A nanobody against a DUF3833 family protein from Bradyrhizobium

The target, a Bradyrhizobium protein of the DUF3833 family: MDADTDTVVLTETYTFDDGHSDTLRWTIHKLGDGQYTGHENRLDGEATGEQAGCAFHWTYTRDTPQGDGKSFKLNFDDWFYAIDDRACIVRGSAGRAGIPFATAHVTYRRV

The starting binder, a nanobody of 119 residues: EVQLVESGGGLVQPGRSLTLSCAASGFTFSTADMGWYRQAPGKQRELVAAIIGGRAYYADSVKGRFTISRDNAKNSIYLQMNSLRPEDTALYYCAREHMEGIGHLRIVWGQGTQVTVSS

Structure prediction before any mutation:
Amino acid sequence: MDADTDTVVLTETYTFDDGHSDTLRWTIHKLGDGQYTGHENRLDGEATGEQAGCAFHWTYTRDTPQGDGKSFKLNFDDWFYAIDDRACIVRGSAGRAGIPFATAHVTYRRV
Amino acid sequence: EVQLVESGGGLVQPGRSLTLSCAASGFTFSTADMGWYRQAPGKQRELVAAIIGGRAYYADSVKGRFTISRDNAKNSIYLQMNSLRPEDTALYYCAREHMEGIGHLRIVWGQGTQVTVSS
């Protein structure tokens, strides 16, 4: 339980095909008027977000692990779309200097 | 195993042209997002050009002078570099970019090929 009603802590754990893993521990602050900021330990600066209806847009620059102990700073632009109380679709994009590198789509569903 | 092998670097005079090649193996090439990066001594590695979703993108510093292309039959990408300047001197890397999840992108690099533009 957060010490502040406007603060959410979210932990994400990933395991990749080559066996490496990563854990993201987000601390997210609600600023009002659908505006958010956030932090996790690999960020360069702060993440910023905007919510409108079922959509949430989250942007950040992250020192991204490469699976060989090295990392590379990349810009991310993620869109979350709520489907219902138990499901959302996330479209994530990575890039640098305004040039997109790749896009991923992930579906999250609560069982 | 993903392998990327660059070739075509060399010493050239300003205003001349070079074509870099990158032969790829170990992944499905035809749909892969790929690009060229460069790193000058004492500087950070920077994106030069990329093919993402079948579209070409260029850094402002090379736009209009460099052209990236793909040949799926040869599992290769190319960088045509025209009107070369001394500032283009760098080690040029072929890269394959793969998004593994939200907030996670993996870049695999080749060994690099040296381009030197010298009067």
């Amino acid at each position: 339980m957060d010490a502040d009603t406007d603060t959410v802590v979210l932990t994400e754990t990933y395991t990749f095909d080559d066996g490496h893993s990563d854990t993201l521990r987000w601390t997210i602050h609600k600023l009002g008027d659908g505006q958010y900021t956030g932090h996790e330990n690999r960020l360069d600066g702060e993440a910023t977000g905007e919510q409108a209806g079922c959509a949430f847009h989250w942007t950040y620059t992250r020192d991204t692990p490469q699976g060989d102990g090295k990392s590379f700073k990349l810009n991310f632009d993620d869109w979350f779309y709520a489907i219902d109380d138990r499901a959302c679709i996330v479209r994530g994009s990575a890039g640098r200097a305004g040039i997109p590198f790749a896009t991923a789509h992930v579906t999250y569903r609560r069982v | 195993e993903v392998q990327l092998v660059e070739s075509g670097g060399g010493l050239v005079q300003p205003g001349r042209s070079l074509t870099l090649s990158c032969a790829a193996s170990g992944f499905t090439f035809s749909t892969a997002d790929m690009g060229w990066y460069r790193q000058a001594p004492g500087k950070q590695r920077e994106l030069v050009a990329a093919i993402i979703g079948g579209r070409a993108y260029y850094a402002d510093s090379v736009k209009g002078r460099f052209t990236i292309s793909r040949d799926n039959a040869k599992n290769s990408i190319y960088l045509q570099m025209n009107s070369l300047r001394p500032e283009d001197t760098a080690l040029y890397y072929c890269a394959r970019e793969h998004m593994e999840g939200i907030g996670h992108l993996r870049i695999v690099w080749g060994q690099g090929t040296q381009v030197t533009v010298s009067s």

The site is made almost entirely of strands. It offers aromatic side chains such as Y14, F16, Y60, F72, F76 and F101, small residues such as G92, A94 and A102, and charged groups including E12, D22, R62 and D78, with D18 on a loop. Residues are numbered sequentially along each chain, without an antibody numbering scheme. All structures and binding effects here are computational predictions, and none has been measured.

Each trial modifies the parent, meaning the best design so far. The first parent is the starting nanobody, which cannot be placed on the target with confidence.

Trial 1 changes Y to F at position 57, in CDR2. The predicted verdict is essentially unchanged binding. The phenylalanine rests against target P100, but removing the hydroxyl brings no clear advantage, and the parent stays.

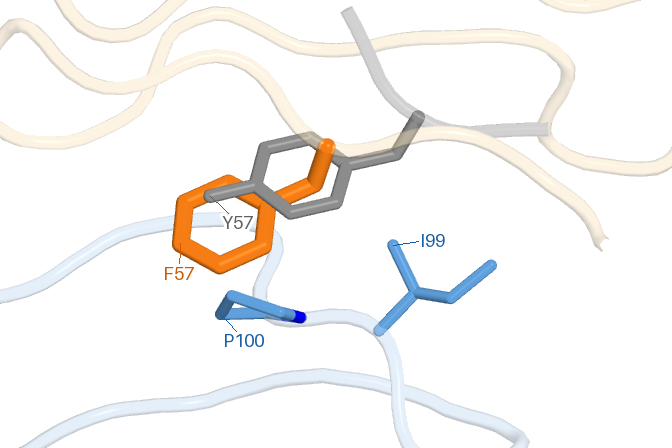
Y to F at position 57 near target I99 and P100, with the old side chain gray, the new one orange and target residues blue. Here and below, any dashes link polar atoms that lie close in one sampled model; the text follows the consensus of the predictions, so the two can differ.

Trial 2 changes Y to N at the same position. Binding-wise, the variant is predicted to be improved, and it becomes the parent. N57 forms a hydrogen bond to the backbone of target P100. A short amide seems to suit this spot better than either aromatic ring, perhaps because a directional bond helps fix the nanobody's position.

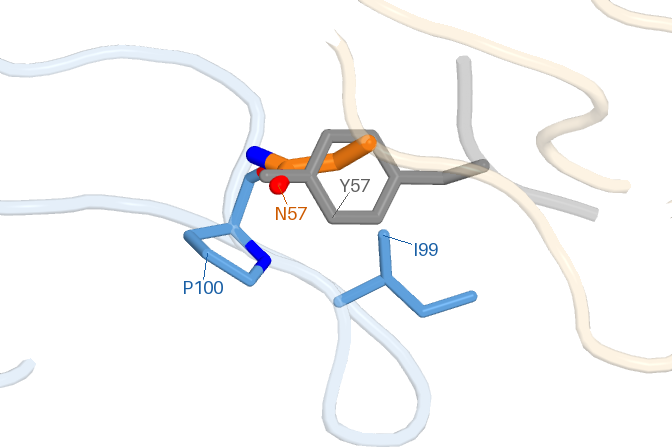
Y to N at position 57, with target I99 and P100.

Trial 3 changes I to V at position 102 and G to L at position 103, both in CDR3. With this pair, predicted binding suffers greatly. In the parent, I102 lies against target D78, V90 and V106, while the backbone of G103 hydrogen-bonds to target Y60 and R62. The variant has no reliable placement, and either substitution could be responsible.

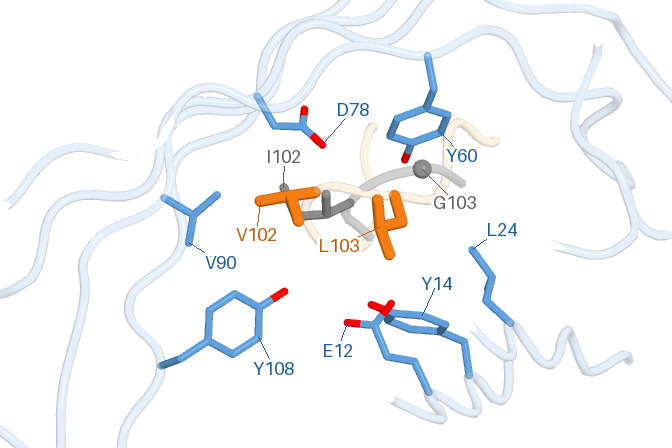
I to V at position 102 and G to L at position 103, with target Y14, Y60, D78 and V90.

Trial 4 changes I to V at position 107, in CDR3. The computed verdict is reduced binding. I107 touches target F72 and bonds through its backbone to target Q66, whereas the valine variant finds no dependable orientation. The longer side chain may be needed to reach the ring, though the contacts cannot confirm this.

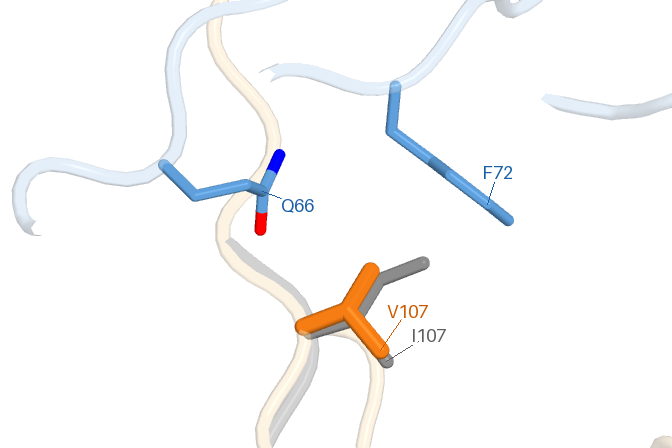
I to V at position 107, with target Q66 and F72.

Trial 5 changes E to M at position 97 and G to T at position 103, both in CDR3. Binding-wise, the variant is predicted to be severely impaired. The parent sets E97 against target F101 and the G103 backbone against target Y60 and R62, but the variant's placement is uncertain. A branched residue may distort the loop at 103, although the methionine's effect cannot be separated out.

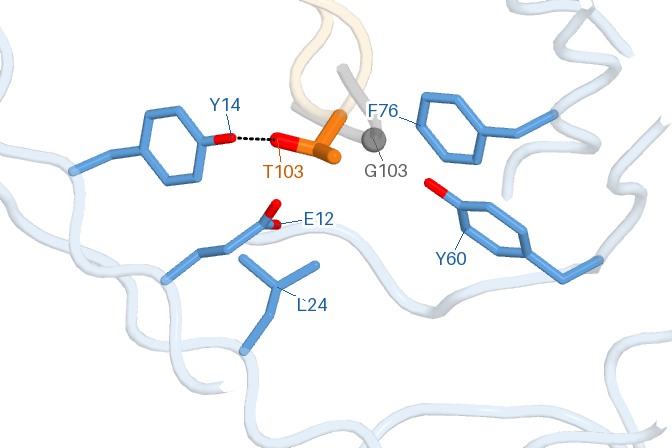
G to T at position 103, with target E12, Y14, L24, Y60 and F76.

Trial 6 changes E to I at position 100 and I to P at position 102, both in CDR3. Here predicted binding improves greatly, and both substitutions are carried forward. Where E100 touched target F16, I100 reaches Y14 as well. P102 keeps the contacts with target D78 and V90 but gives up V106. Nearby, binder L105 gains target F76, and binder R106 takes over from H104 against target F16. Proline may stiffen the loop in a useful shape, and removing a charge beside aromatic rings may also help. The credit belongs to the pair.

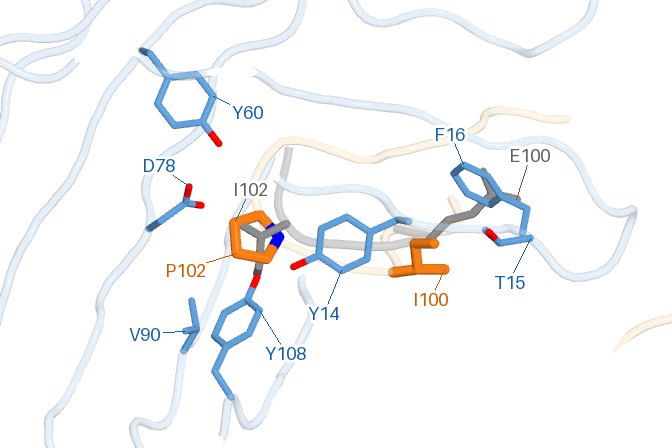
E to I at position 100 and I to P at position 102, with target Y14, F16, D78 and V90.

Trial 7 changes H to F at position 104, in CDR3. The verdict is about the same predicted binding, so histidine stays. H104 lies against target Y14, D22, T23 and L24 and hydrogen-bonds to both the side chain and backbone of D22. Phenylalanine touches target E12, Y14, D22 and L24 without those bonds, and the loop loses contacts with target D78 and F76. Packing by the larger ring may offset these losses.

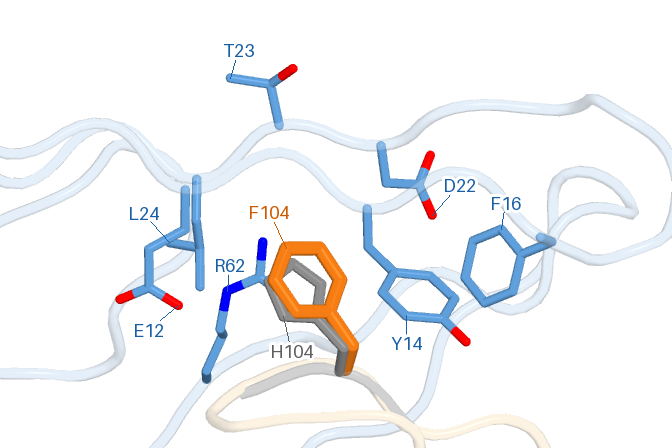
H to F at position 104, with target E12, Y14, D22 and L24.

Trial 8 changes M to W at position 99 and P to K at position 102, both in CDR3. In modelled binding, the variant is badly impaired. M99 normally lies across target F76 and a patch of small residues, G92 to A94 and A102 to A104, while P102 meets target D78 and V90. No convincing arrangement survives. Tryptophan may be too bulky, or lysine too flexible and too costly to bury.

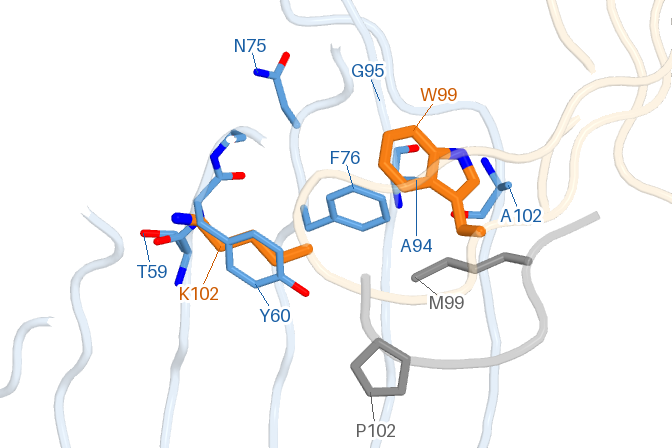
M to W at position 99 and P to K at position 102, laid onto the parent's pose, with target Y60, F76, A94 and A102.

Trial 9 changes Y to D at position 58, in CDR2, and G to I at position 103. On the matter of this pair, predicted binding suffers heavily. Y58 only grazes target I99, whereas G103 bonds to target Y60 and R62. The variant cannot be placed reliably. Losing the glycine is the likelier cause, but again that change is not isolated.

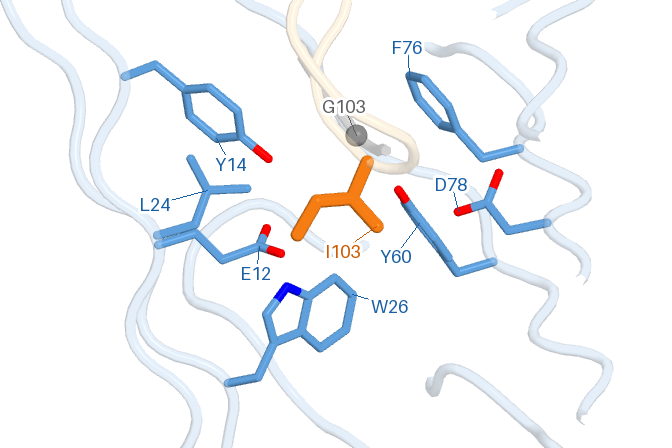
G to I at position 103, with target Y14, L24, W26 and Y60.

Trial 10 changes only G to F at position 103. The predicted verdict is sharply reduced binding. The ring meets target E12, Y14, L24, W26 and Y60, but the backbone now bonds to target Y14 in place of Y60 and R62. Binder H104 shifts from target L24 toward F16, T64 and P65, and the loop loses contacts with target D78 and F76. Making room for the ring apparently displaces its neighbours.

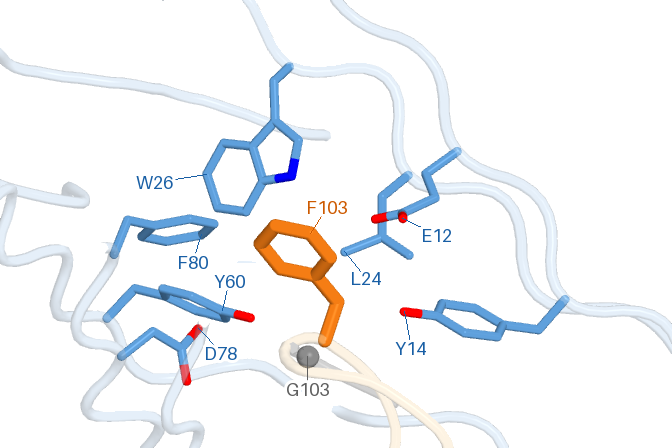
G to F at position 103, with target E12, Y14, L24, W26 and Y60.

Trial 11 changes G to Q at position 103. Binding-wise, this variant too is predicted to be greatly impaired. Glutamine touches target L24 and hydrogen-bonds to target Y60, yet the original backbone bonds disappear and binder H104 loses its hold on target D22. Since polar and nonpolar replacements both fare poorly, the position probably depends on glycine's small size or backbone freedom.

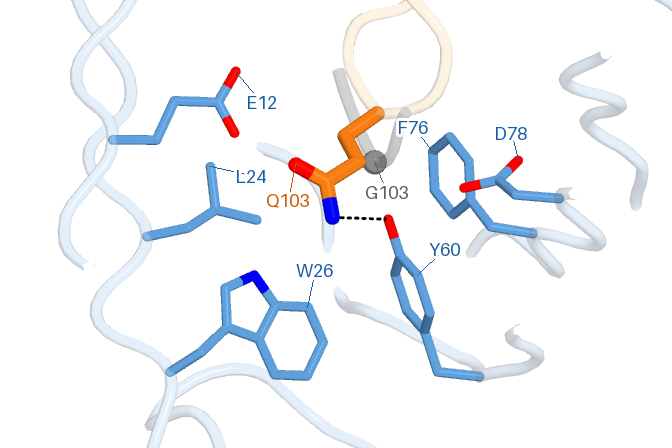
G to Q at position 103, with target L24, W26, Y60 and D78.

Trial 12 changes P to V at position 102. With valine, computed binding suffers. The new side chain keeps target D78 and V90 and adds target V106, but binder L105 parts from target F76. This suggests that proline's value lies more in shaping the loop than in the surface it covers.

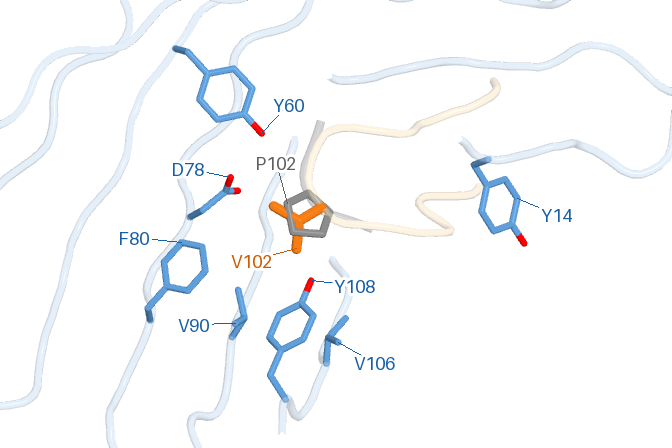
P to V at position 102, with target D78, V90 and V106.

Trial 13 changes G to D at position 54, in CDR2, and I to G at position 100. The predicted verdict is improved binding, and both enter the parent. Position 54 has no lasting target contact before or after, and G100 merely brushes target Y14, F16 and V106, the first two of which I100 pressed against. The gains appear elsewhere, as binder Y37 meets target F72, binder H104 regains target F16, and binder R106 reaches target H20. Glycine may let CDR3 settle more closely, but a contribution from the aspartate cannot be excluded.

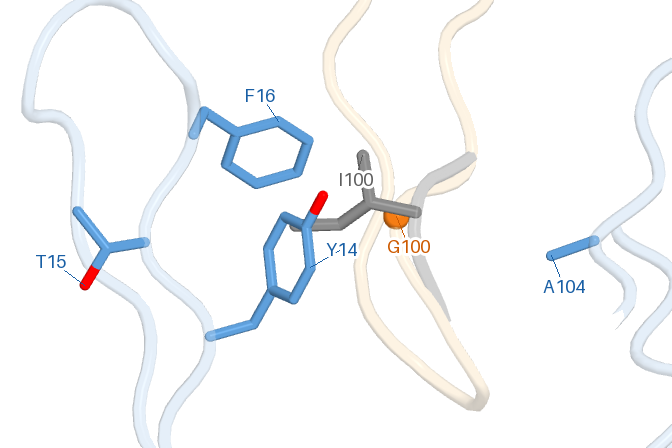
I to G at position 100, with target Y14, T15, F16 and A104.

Trial 14 changes R to D at position 106, in CDR3. In predicted binding, the variant is impaired. Arginine lies along target F16, H20 and Q66, forms a salt bridge with target D18 and bonds to the Q66 backbone. Aspartate retains only F16, and neighbouring binder residues lose contacts with target F16 and Q66. It is probably too short for this role, and its charge may be repelled by D18.

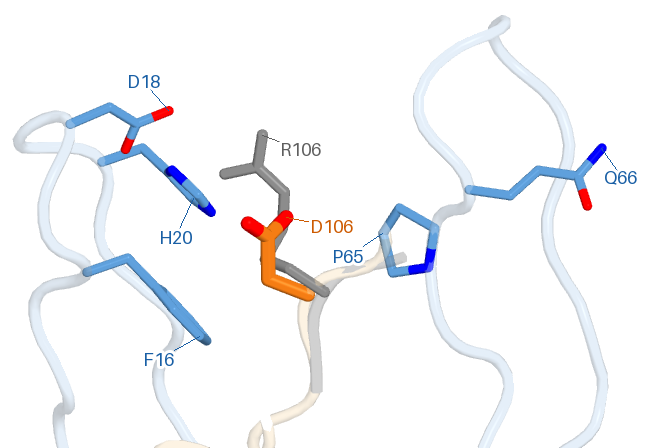
R to D at position 106, with target F16, D18, H20 and Q66.

Trial 15 changes D to I at position 33, in CDR1. On this substitution, modelled binding suffers severely. Both residues touch target A102, but only aspartate hydrogen-bonds to the backbone of target T103. Binder I52 also loses contact with target P100. Isoleucine presumably leaves a polar backbone group covered and without a partner.

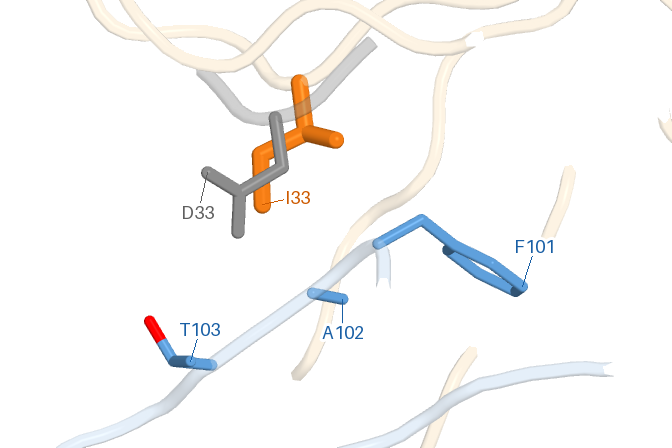
D to I at position 33, with target F101, A102 and T103.

Trial 16 changes E to Q at position 97. The computed verdict is improved binding, and the variant becomes the parent. Glutamine keeps the packing against target F101 and adds a hydrogen bond to its backbone, while binder framework residue L47 gains target R96. The likely reason is that an amide can donate a hydrogen bond, which the similarly shaped carboxylate cannot.

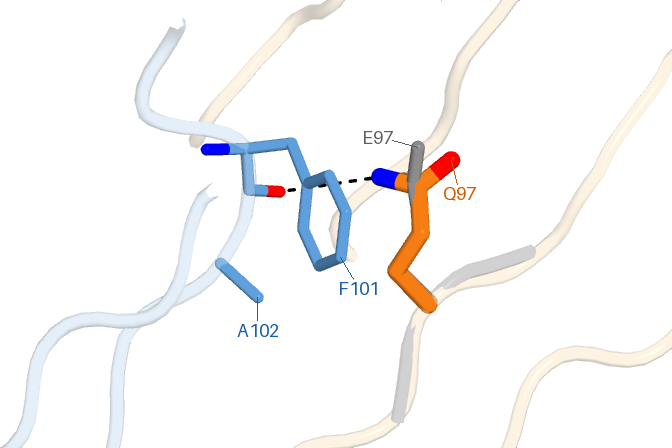
E to Q at position 97, with target F101 and A102.

Trial 17 changes M to H at position 99 and H to M at position 104. Binding-wise, the variant is predicted to be about unchanged, and the parent stays. H99 covers the same target patch as methionine except for G92. M104 gives up hydrogen bonds to target E12 and D22 but still lies against both, along with Y14 and L24. Each position may tolerate a residue of similar bulk, or opposite effects may cancel.

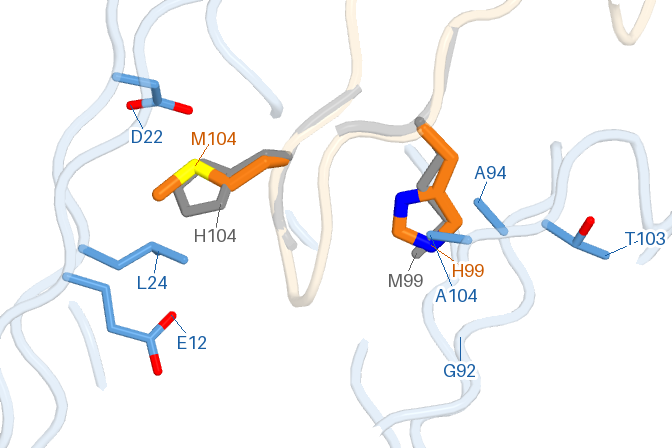
M to H at position 99 and H to M at position 104, with target E12, D22, L24, A94 and A104.

Trial 18 changes P to N at position 102. With asparagine, predicted binding suffers. Proline in this parent sits against target D78, F80, V90 and Y108. Asparagine keeps F80 and forms hydrogen bonds with target E12, W26, W58 and D78, but the bonds from binder H104 to target E12 and from binder L105 to target Q66 are lost. The new bonds, and some contacts gained farther away, apparently do not repay the loss of proline's packing and constraint.

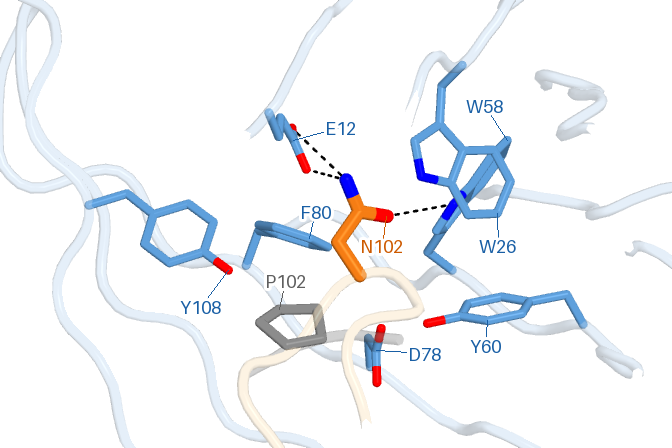
P to N at position 102, with target E12, W26, W58, D78 and F80.

The best design overall is the one from trial 16: EVQLVESGGGLVQPGRSLTLSCAASGFTFSTADMGWYRQAPGKQRELVAAIIGDRANYADSVKGRFTISRDNAKNSIYLQMNSLRPEDTALYYCARQHMGGPGHLRIVWGQGTQVTVSS

It differs from the start by G to D at position 54, Y to N at position 57, E to Q at position 97, E to G at position 100 (by way of I) and I to P at position 102. Its predicted binding is far better than that of the starting nanobody, and its interface is modelled with confidence.

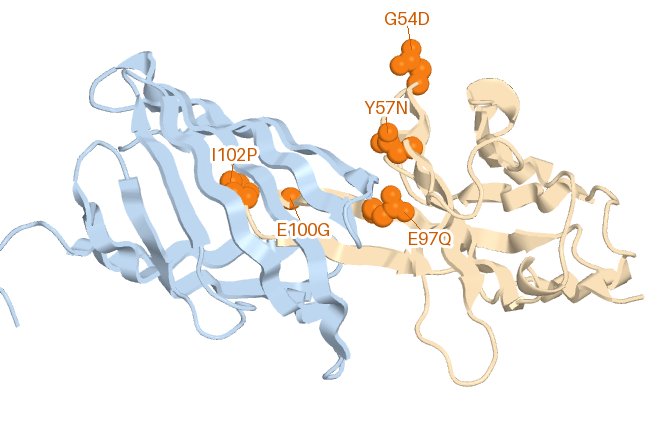
The final complex, with the target pale blue, the binder pale orange and the side chains that differ from the start as orange spheres.

Against this target, the predictions favor an interface carried mainly by CDR3. They favor proline at binder position 102 and glycine at 103, whose backbone meets target Y60 and R62. Medium or moderately large side chains suit positions 99 and 104, where packing seems to matter more than hydrogen bonding. Arginine at 106 complements target D18, while L105 and I107 cover target F76 and F72 and offer their backbones to target Q66. Position 100 can do without a side chain, at least alongside D54.

Along target P100 to T103, the predictions favor polar side chains that pair with the backbone, namely binder D33, N57 and Q97, supported by nonpolar packing from L47, A50 and I52. They disfavor every side chain tried at 103, replacement of the proline at 102, an acid at 106, a shorter residue at 107 and a nonpolar one at 33. Added contacts are not expected to help when they cost the loop its existing fit.